# Nanobody changes against an RNA-binding protein

The target is an RNA-binding protein, and the binder is a nanobody; both are numbered sequentially along the chains shown.

Target sequence: MTERVLQVAVEQQYFHAMLSGEKTEEYREANQYWTRRLDGREFDKVVITLGYPSKTDMKRRLEMPFTGISRKTIRHPHFGEKDLEVFAINIAPREQWTHDPALTHKKA

Starting nanobody, the first reference: QVQLQESGGGLVQPGGSLRLSCAASGDISKLFLMGWYRQSPGKQRELVATIFSDGYQGHVYSVKGRFTISRENAKNAWYLQMNSLKPEDTGVYYCHALAPKGKGSWGQGTQVTVSS

This is the structural model for those sequences.
């Protein structure tokens, strides 16, 4: 059975906020594209990448169990004054991550 | 946990340059990432630039091409070279470090003011 992975790319500020524990959710607009991909779907794992790193670049990715998606309404000044419906992808607490890029084996 | 102290802030004219320094109390080769944030009055603190333990660098779009982050492991320090400064770069600049375990560490901040 192939593991069901939800992979999303984020910018520097969001990647670092997840590492710090300040960011516990990642948003995607609830448009047709994301609704088809997220609504009612179940995943085994969430992978967050800093941009689009090579597949072997483990220092620019976070891996964690999928713990849920919810719908929320937010107001985003960049897209105007109207409320925006989003999917909020849970970012698991760091102690639950299956890959933490900050944990490295020391080399002499 | 590492203690951090910034230096190098000041008053500068538009188009000028400043070099910020962050001195760390411990071995920075053990850190996962090091960075700079800034905070303008009435705004939230925002990321400016980072350098990862393997040398990978990131800059936010507004400073790309003008600011350069660098480090000197032997001196337990990292730097922000700021060129072509603009009034919108005005703010308090903080250095930040993240070790593999524990919370990140922050400095106390240094004021940068860009005005004529």
């Amino acid at each position: 059975m192939t593991e069901r992975v939800l992979q999303v790319a984020v910018e520097q500020q969001y990647f670092h906020a997840m590492l710090s524990g300040e960011k516990t959710e990642e948003y995607r607009e609830a448009n047709q594209y994301w609704t088809r991909r997220l609504d009612g779907r179940e995943f085994d794992k969430v992978v967050i990448t800093l941009g689009y790193p090579s597949k072997t670049d483990m220092k620019r990715r976070l891996e964690m169990p999928f713990t849920g998606i919810s719908r929320k309404t937010i107001r985003h000044p960049h897209f105007g004054e109207k409320d925006l419906e989003v999917f909020a992808i849970n970012i698991a607490p760091r102690e639950q991550w299956t890959h933490d890029p900050a944990l490295t084996h020391k080399k002499a | 946990q590492v203690q951090l102290q910034e230096s190098g802030g000041g008053l500068v004219q538009p188009g000028g340059s400043l070099r910020l320094s962050c001195a760390a109390s411990g071995d920075i080769s053990k850190l996962f990432l090091m960075g700079w944030y800034r905070q303008s009055p009435g705004k939230q603190r925002e990321l400016v630039a980072t350098i990862f333990s393997d040398g990978y660098q990131g800059h936010v779009y507004s400073v790309k091409g003008r600011f350069t982050i660098s480090r000197e492991n032997a001196k337990n320090a990292w730097y922000l070279q700021m060129n072509s400064l603009k009034p919108e770069d005005t703010g308090v600049y903080y250095c930040h470090a993240l070790a593999p375990k524990g919370k990140g560490s922050w400095g106390q901040g240094t004021q940068v003011t860009v005005s004529s």

Structures and outcomes alike are computed, not measured: a model judges how well each nanobody seems to engage the target, and no binding is tested.

## F52L and L98M

This mutant changes Phe52 in CDR2 to Leu and Leu98 in CDR3 to Met. It ranks lower than the reference, with predicted binding reduced. In the reference, Phe52 packs against the target's Phe15, His16, Leu50 and Arg60, while Leu98 rests on the target's Leu19. The model doesn't settle on a reliable placement for the mutant, so its new contacts can't be read. Losing the aromatic ring at 52 may matter, since Leu is smaller and not aromatic, but the two changes aren't separated. The starting design remains the reference.

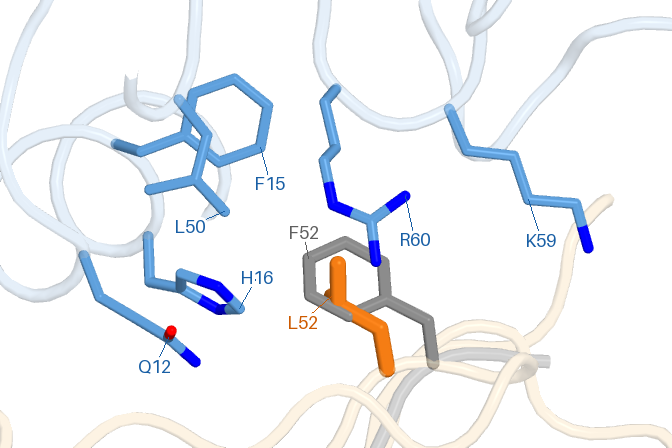
F52L with the target's Phe15, His16, Leu50 and Arg60 nearby; the old side chain is gray, the new one orange and the target's residues blue. Dashes in these pictures mark polar contacts in a single prediction; the text goes by what most predictions agree on, which may be fewer bonds.

## F32W and D54E

Here Phe32 in CDR1 becomes Trp and Asp54 in CDR2 becomes Glu. Predicted binding is strongly reduced. Phe32 normally packs on the target's Lys59, Pro101 and Ala102; Asp54 packs on Lys59 and forms a salt bridge with the target's Arg60. Glu keeps the negative charge and Trp keeps the aromatic character, so the likelier problem is size: both new side chains are larger. Which one does the harm is unclear, and the mutant's own contacts are too uncertain to help. The reference doesn't change.

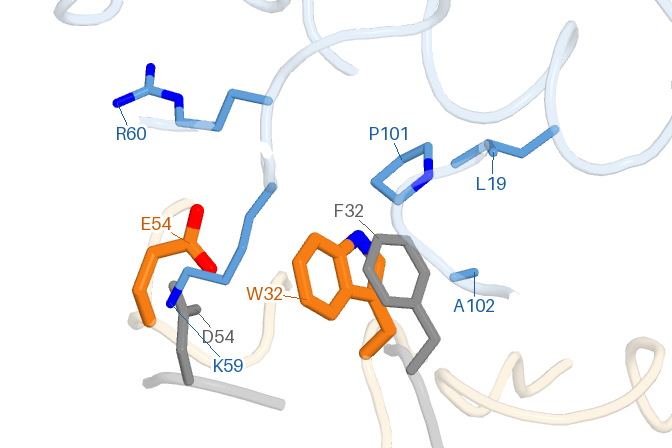
F32W and D54E beside the target's Lys59, Arg60, Pro101 and Ala102.

## S53N and G58N

Two CDR2 positions change to Asn: Ser53 and Gly58. The mutant ranks far lower than the reference. That is a large effect for two residues that do little in the starting design, where Ser53 only grazes the target's Lys59 and Gly58 only grazes its Gln12. The contacts don't explain the drop, and the mutant's interface isn't modelled reliably enough to fill the gap. Neither change is kept.

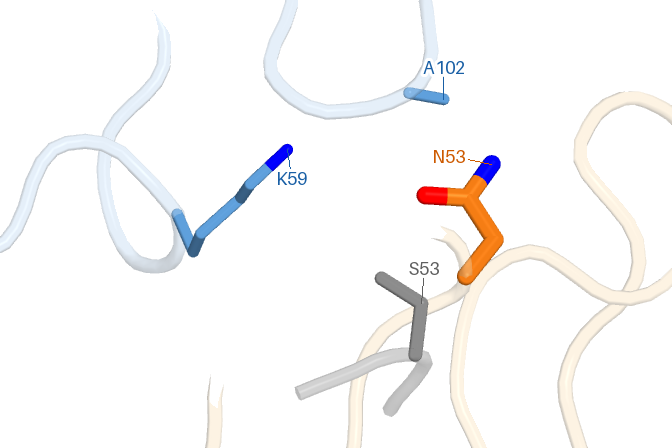
S53N near the target's Lys59 and Ala102.

## Y56S and P100R

Tyr56 in CDR2 becomes Ser, and Pro100 in CDR3 becomes Arg. Predicted binding falls sharply. In the reference, Tyr56 packs on the target's Arg60. Pro100 uses its backbone to hydrogen-bond with the target's Arg94 and packs on its Leu103. Ser is too small to replace the broad surface of Tyr, which may account for part of the loss. Arg at 100 adds positive charge and length, but its share can't be judged from this pair. The starting design is still the one to beat.

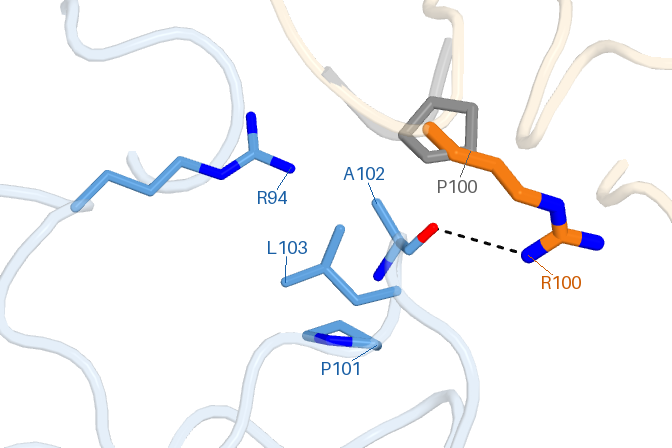
P100R with the target's Arg94, Pro101, Ala102 and Leu103.

## F32W and L33F

Both changes fall in CDR1, making Phe32 a Trp and Leu33 a Phe. The result is a much lower rank. Phe32 covers the target's Lys59, Pro101 and Ala102, and its neighbour Leu33 packs on the target's His16. Both replacements are bulkier than the originals, so crowding is a reasonable inference, though the model offers no dependable pose in which to check it. The mutant is dropped.

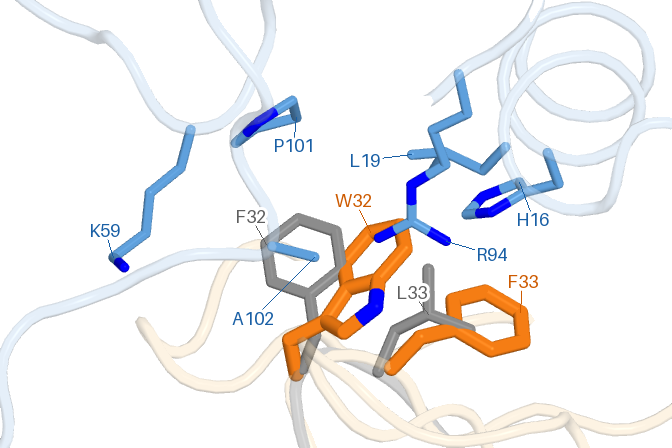
F32W and L33F laid onto the earlier design's pose, with the target's His16, Lys59, Pro101 and Ala102.

## L33F and F52L

This mutant puts Phe at Leu33 and Leu at Phe52, in effect exchanging the two residue types between CDR1 and CDR2. It ranks far below the reference. Leu33 packs on the target's His16, which Phe52 also touches along with Phe15, Leu50 and Arg60. The total greasy content is the same after the exchange, so hydrophobicity alone doesn't seem to be enough; where the larger, aromatic side chain sits probably matters too. No trustworthy new contacts are available, and the reference stands.

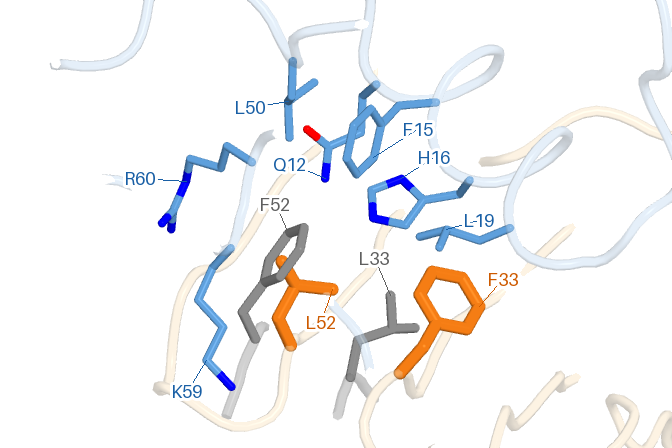
L33F and F52L with the target's Phe15, His16, Leu50 and Arg60.

## S53D and P100R

Ser53 in CDR2 becomes Asp, and Pro100 in CDR3 becomes Arg. Predicted binding is improved, and this mutant becomes the new reference. Ser53 only grazes the target's Lys59, whereas Asp53 packs on it and forms a salt bridge. At 100, the backbone hydrogen bond to the target's Arg94 survives. The Arg side chain adds a hydrogen bond to the backbone of the target's Ala102 and packs on that residue, while the binder's Lys101 takes up packing on Leu103. One drawback is that Arg100 sits near the target's Lys59, which is also positive. Opposite charge at 53 is a plausible source of the gain, but the pair doesn't show how much each change contributes.

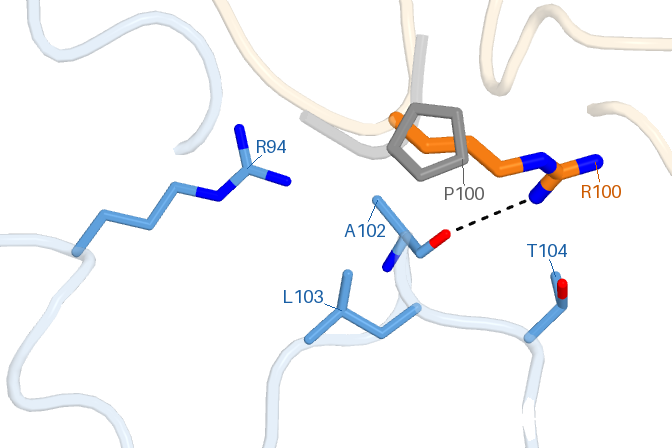
P100R with the target's Arg94, Ala102, Leu103 and Thr104.

## L33A and D54A

Both Leu33 in CDR1 and Asp54 in CDR2 are cut back to Ala. The mutant ranks far lower. In the reference, Leu33 packs on the target's His16, and Asp54 packs on Lys59 and pairs with Arg60, despite lying near the target's like-charged Asp57. Ala is smaller than Leu and has no charge to replace that of Asp, so lost packing and a lost salt bridge are both likely contributors. The modelled interface is too unsure to weigh them. S53D and P100R remain in the reference without these additions.

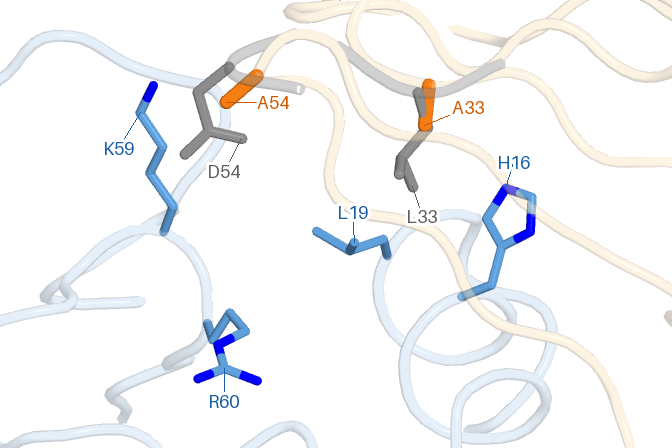
L33A and D54A with the target's His16, Lys59 and Arg60.

## Y56M

A single change turns Tyr56 in CDR2 into Met. Predicted binding is strongly reduced, and here nothing else can share the blame. Tyr56 packs on the target's Arg60 in the reference; Met gives no reliably modelled contact in its place. Met is still sizeable and greasy, so what it lacks is the aromatic ring and the polar hydroxyl, and one or both probably matter beside Arg60. Tyr56 is retained.

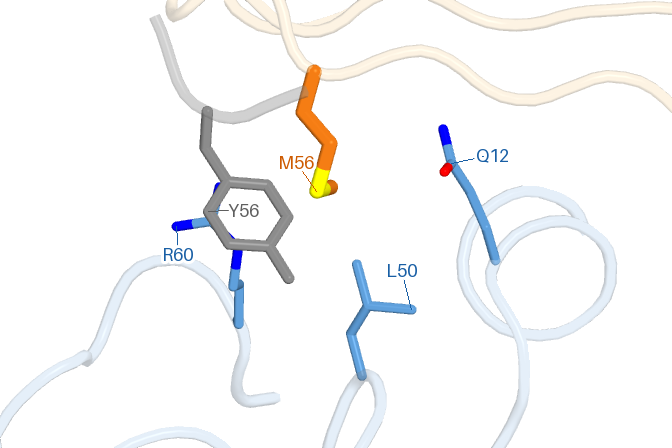
Y56M near the target's Gln12, Leu50 and Arg60.

## L33K and D54H

Leu33 becomes Lys and Asp54 becomes His. The mutant falls far below the reference. Leu33 offers the target's His16 a greasy surface, and Lys puts a positive charge there instead. Asp54 supplies the negative partner for the target's Arg60, a role His can't fill. Both substitutions look unfavorable on polarity and charge, but they are made together and the new pose is unreliable. The reference is unchanged.

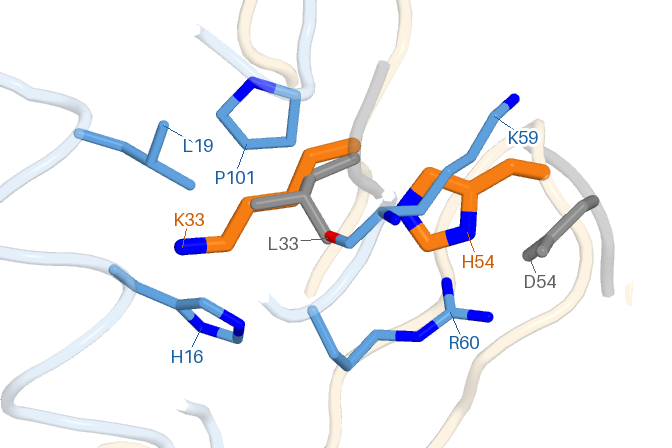
L33K and D54H laid onto the earlier design's pose, with the target's His16, Lys59 and Arg60.

## L98I and G104P

Two CDR3 residues change, Leu98 to Ile and Gly104 to Pro. The mutant ranks higher and takes over as the reference. Leu98 packs only on the target's Leu19, while Ile98 reaches His16, Leu19 and Ser20. Gly104 has no steady contact, but Pro104 packs on Ser20. Arg100 also no longer lies close to the like-charged Lys59. Broader packing by CDR3 probably helps, with credit shared between the two changes.

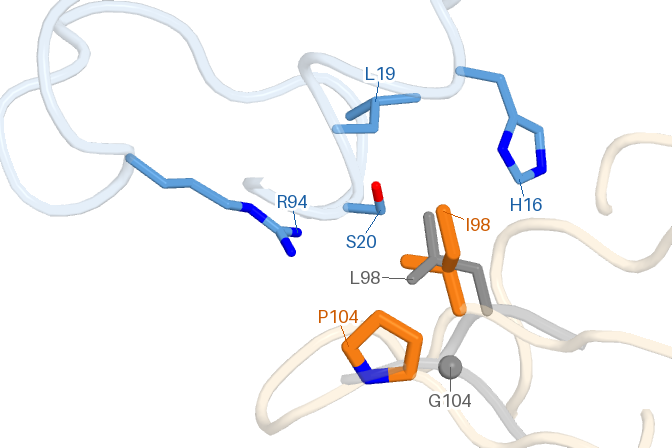
L98I and G104P with the target's His16, Leu19, Ser20 and Arg94.

## D53E and D54E

The neighbouring acids Asp53 and Asp54 both become Glu. Predicted binding drops steeply. In the reference, Asp53 pairs with the target's Lys59 and Asp54 with its Arg60, and both pack on Lys59. Glu carries the same charge on a longer side chain, so length is the likelier difficulty. The mutant's interface can't be modelled with confidence, and the two positions aren't separated. Both Asp residues stay.

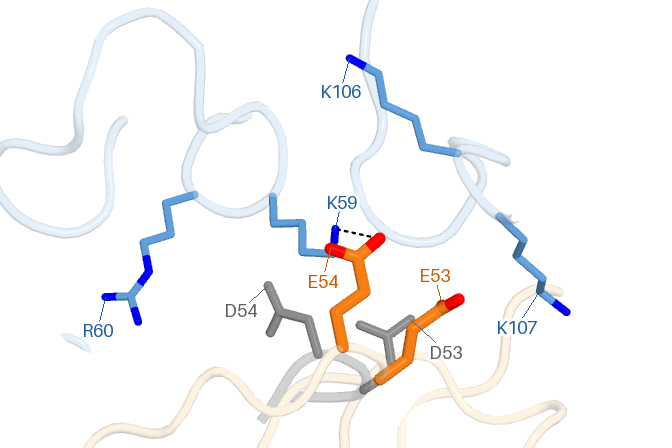
D53E and D54E beside the target's Lys59, Arg60, Lys106 and Lys107.

## G58E

Gly58 in CDR2 becomes Glu. The mutant ranks lower than the reference, even though it gains a contact: Gly58 only grazes the target's Gln12, while Glu58 packs on it. Elsewhere, Arg100 again comes close to the target's Lys59, and this like-charge contact may be part of the cost. The contacts don't fully account for the result. Gly58 is kept.

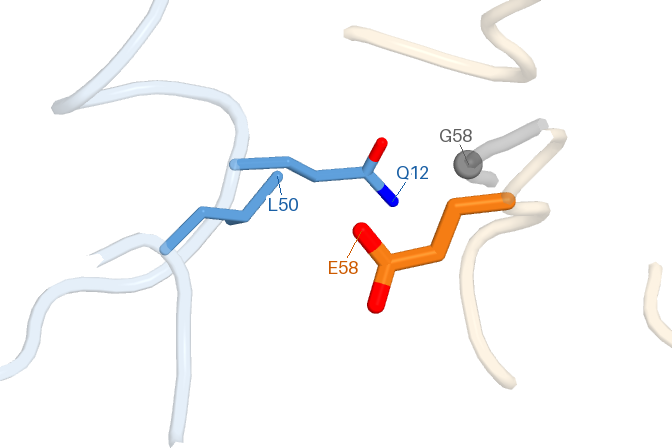
G58E with the target's Gln12 and Leu50.

## A99L

Ala99 in CDR3 becomes Leu. Predicted binding is improved, and the change joins the reference. Ala99 merely grazes the target's Arg94, whereas Leu99 forms a hydrogen bond to it through its backbone. Phe32 gives up its packing on the target's Leu19. Since the new bond doesn't involve the Leu side chain, the contacts leave it unclear why Leu itself is favored.

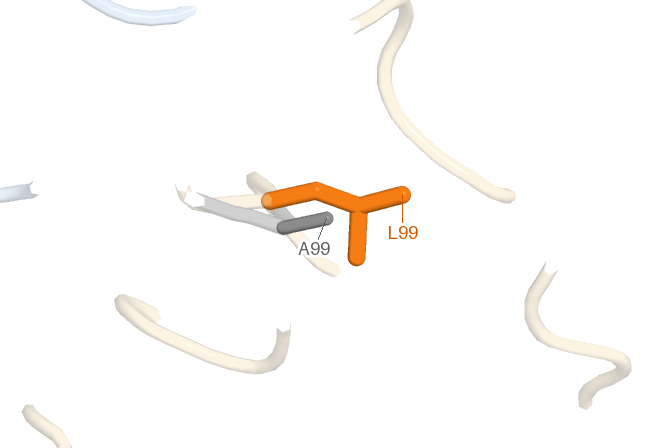
A99L, with no target residue close enough to be drawn.

## K30S

Lys30 in CDR1 becomes Ser. Predicted binding is essentially unchanged, so the reference keeps Lys. Neither residue makes a steady contact with the target, which fits the flat result. Phe32 regains its packing on the target's Leu19, with no visible benefit in rank.

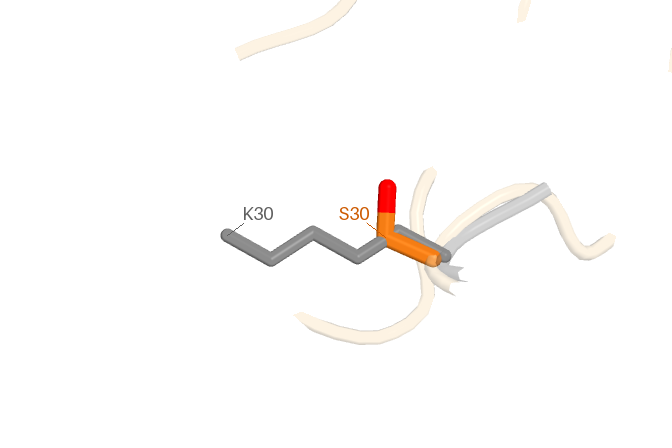
K30S, with no target residue close enough to be drawn.

## Y56S and G58E

In CDR2, Tyr56 becomes Ser and Gly58 becomes Glu. The mutant ranks far lower. Ser56 hardly meets the target's Arg60, on which Tyr56 packs. Glu58 packs on Gln12 and Leu50 and forms a salt bridge with Arg60, but Asp54 loses its own salt bridge to that residue. Phe52 shifts onto Lys59 and loses Phe15 and Leu50, while the binder's His59 gains a backbone hydrogen bond to Gln12. The new charge pair seems to replace an existing one rather than add to it. Neither change is carried forward.

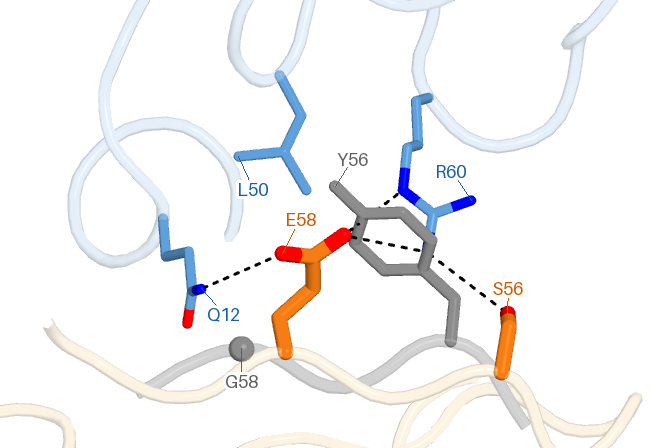
Y56S and G58E with the target's Gln12, Leu50 and Arg60.

## The final design

The best design overall is the reference carrying S53D, L98I, A99L, P100R and G104P. It ranks far higher than the starting nanobody, and its interface is modelled with confidence.

Final sequence: QVQLQESGGGLVQPGGSLRLSCAASGDISKLFLMGWYRQSPGKQRELVATIFDDGYQGHVYSVKGRFTISRENAKNAWYLQMNSLKPEDTGVYYCHAILRKGKPSWGQGTQVTVSS

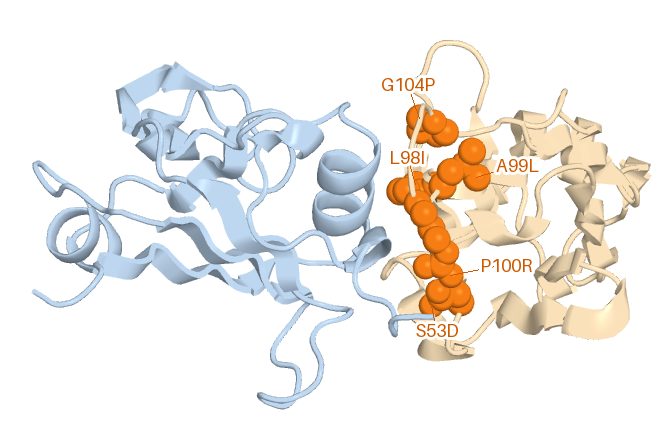
The whole final complex, with the target pale blue, the binder pale orange and the side chains that differ from the start shown as orange spheres.

## What this target wants from a binder

The predictions favor a greasy centre flanked by negative charge. Phe32 packs on the target's Pro101 and Ala102, Leu33 on His16, and Phe52 on Phe15, Leu50 and Arg60. Every replacement tried at these three positions ranks lower, but always alongside another change, so keeping them is a cautious choice rather than a proven need.

The target's Lys59 and Arg60 call for acids of the right length. Asp53 and Asp54 pair with them in the final model, and the double change to Glu is strongly disfavored. Tyr56 has the clearest support: Met alone is enough to cause a large predicted loss, so an aromatic residue with a hydroxyl is the safest choice beside Arg60.

In CDR3, the predictions favor Ile98 and Pro104 together for packing around Leu19 and Ser20, Leu99 on its own evidence, and Arg100 when paired with Asp53. Gly58 is best left alone: Glu ranks lower by itself, and Asn does so alongside S53N. Lys30 appears free to vary, at least to Ser.

The main things to avoid are extra bulk in CDR1, lost or lengthened acids facing Lys59 and Arg60, and new charges that disturb the pairs already in place.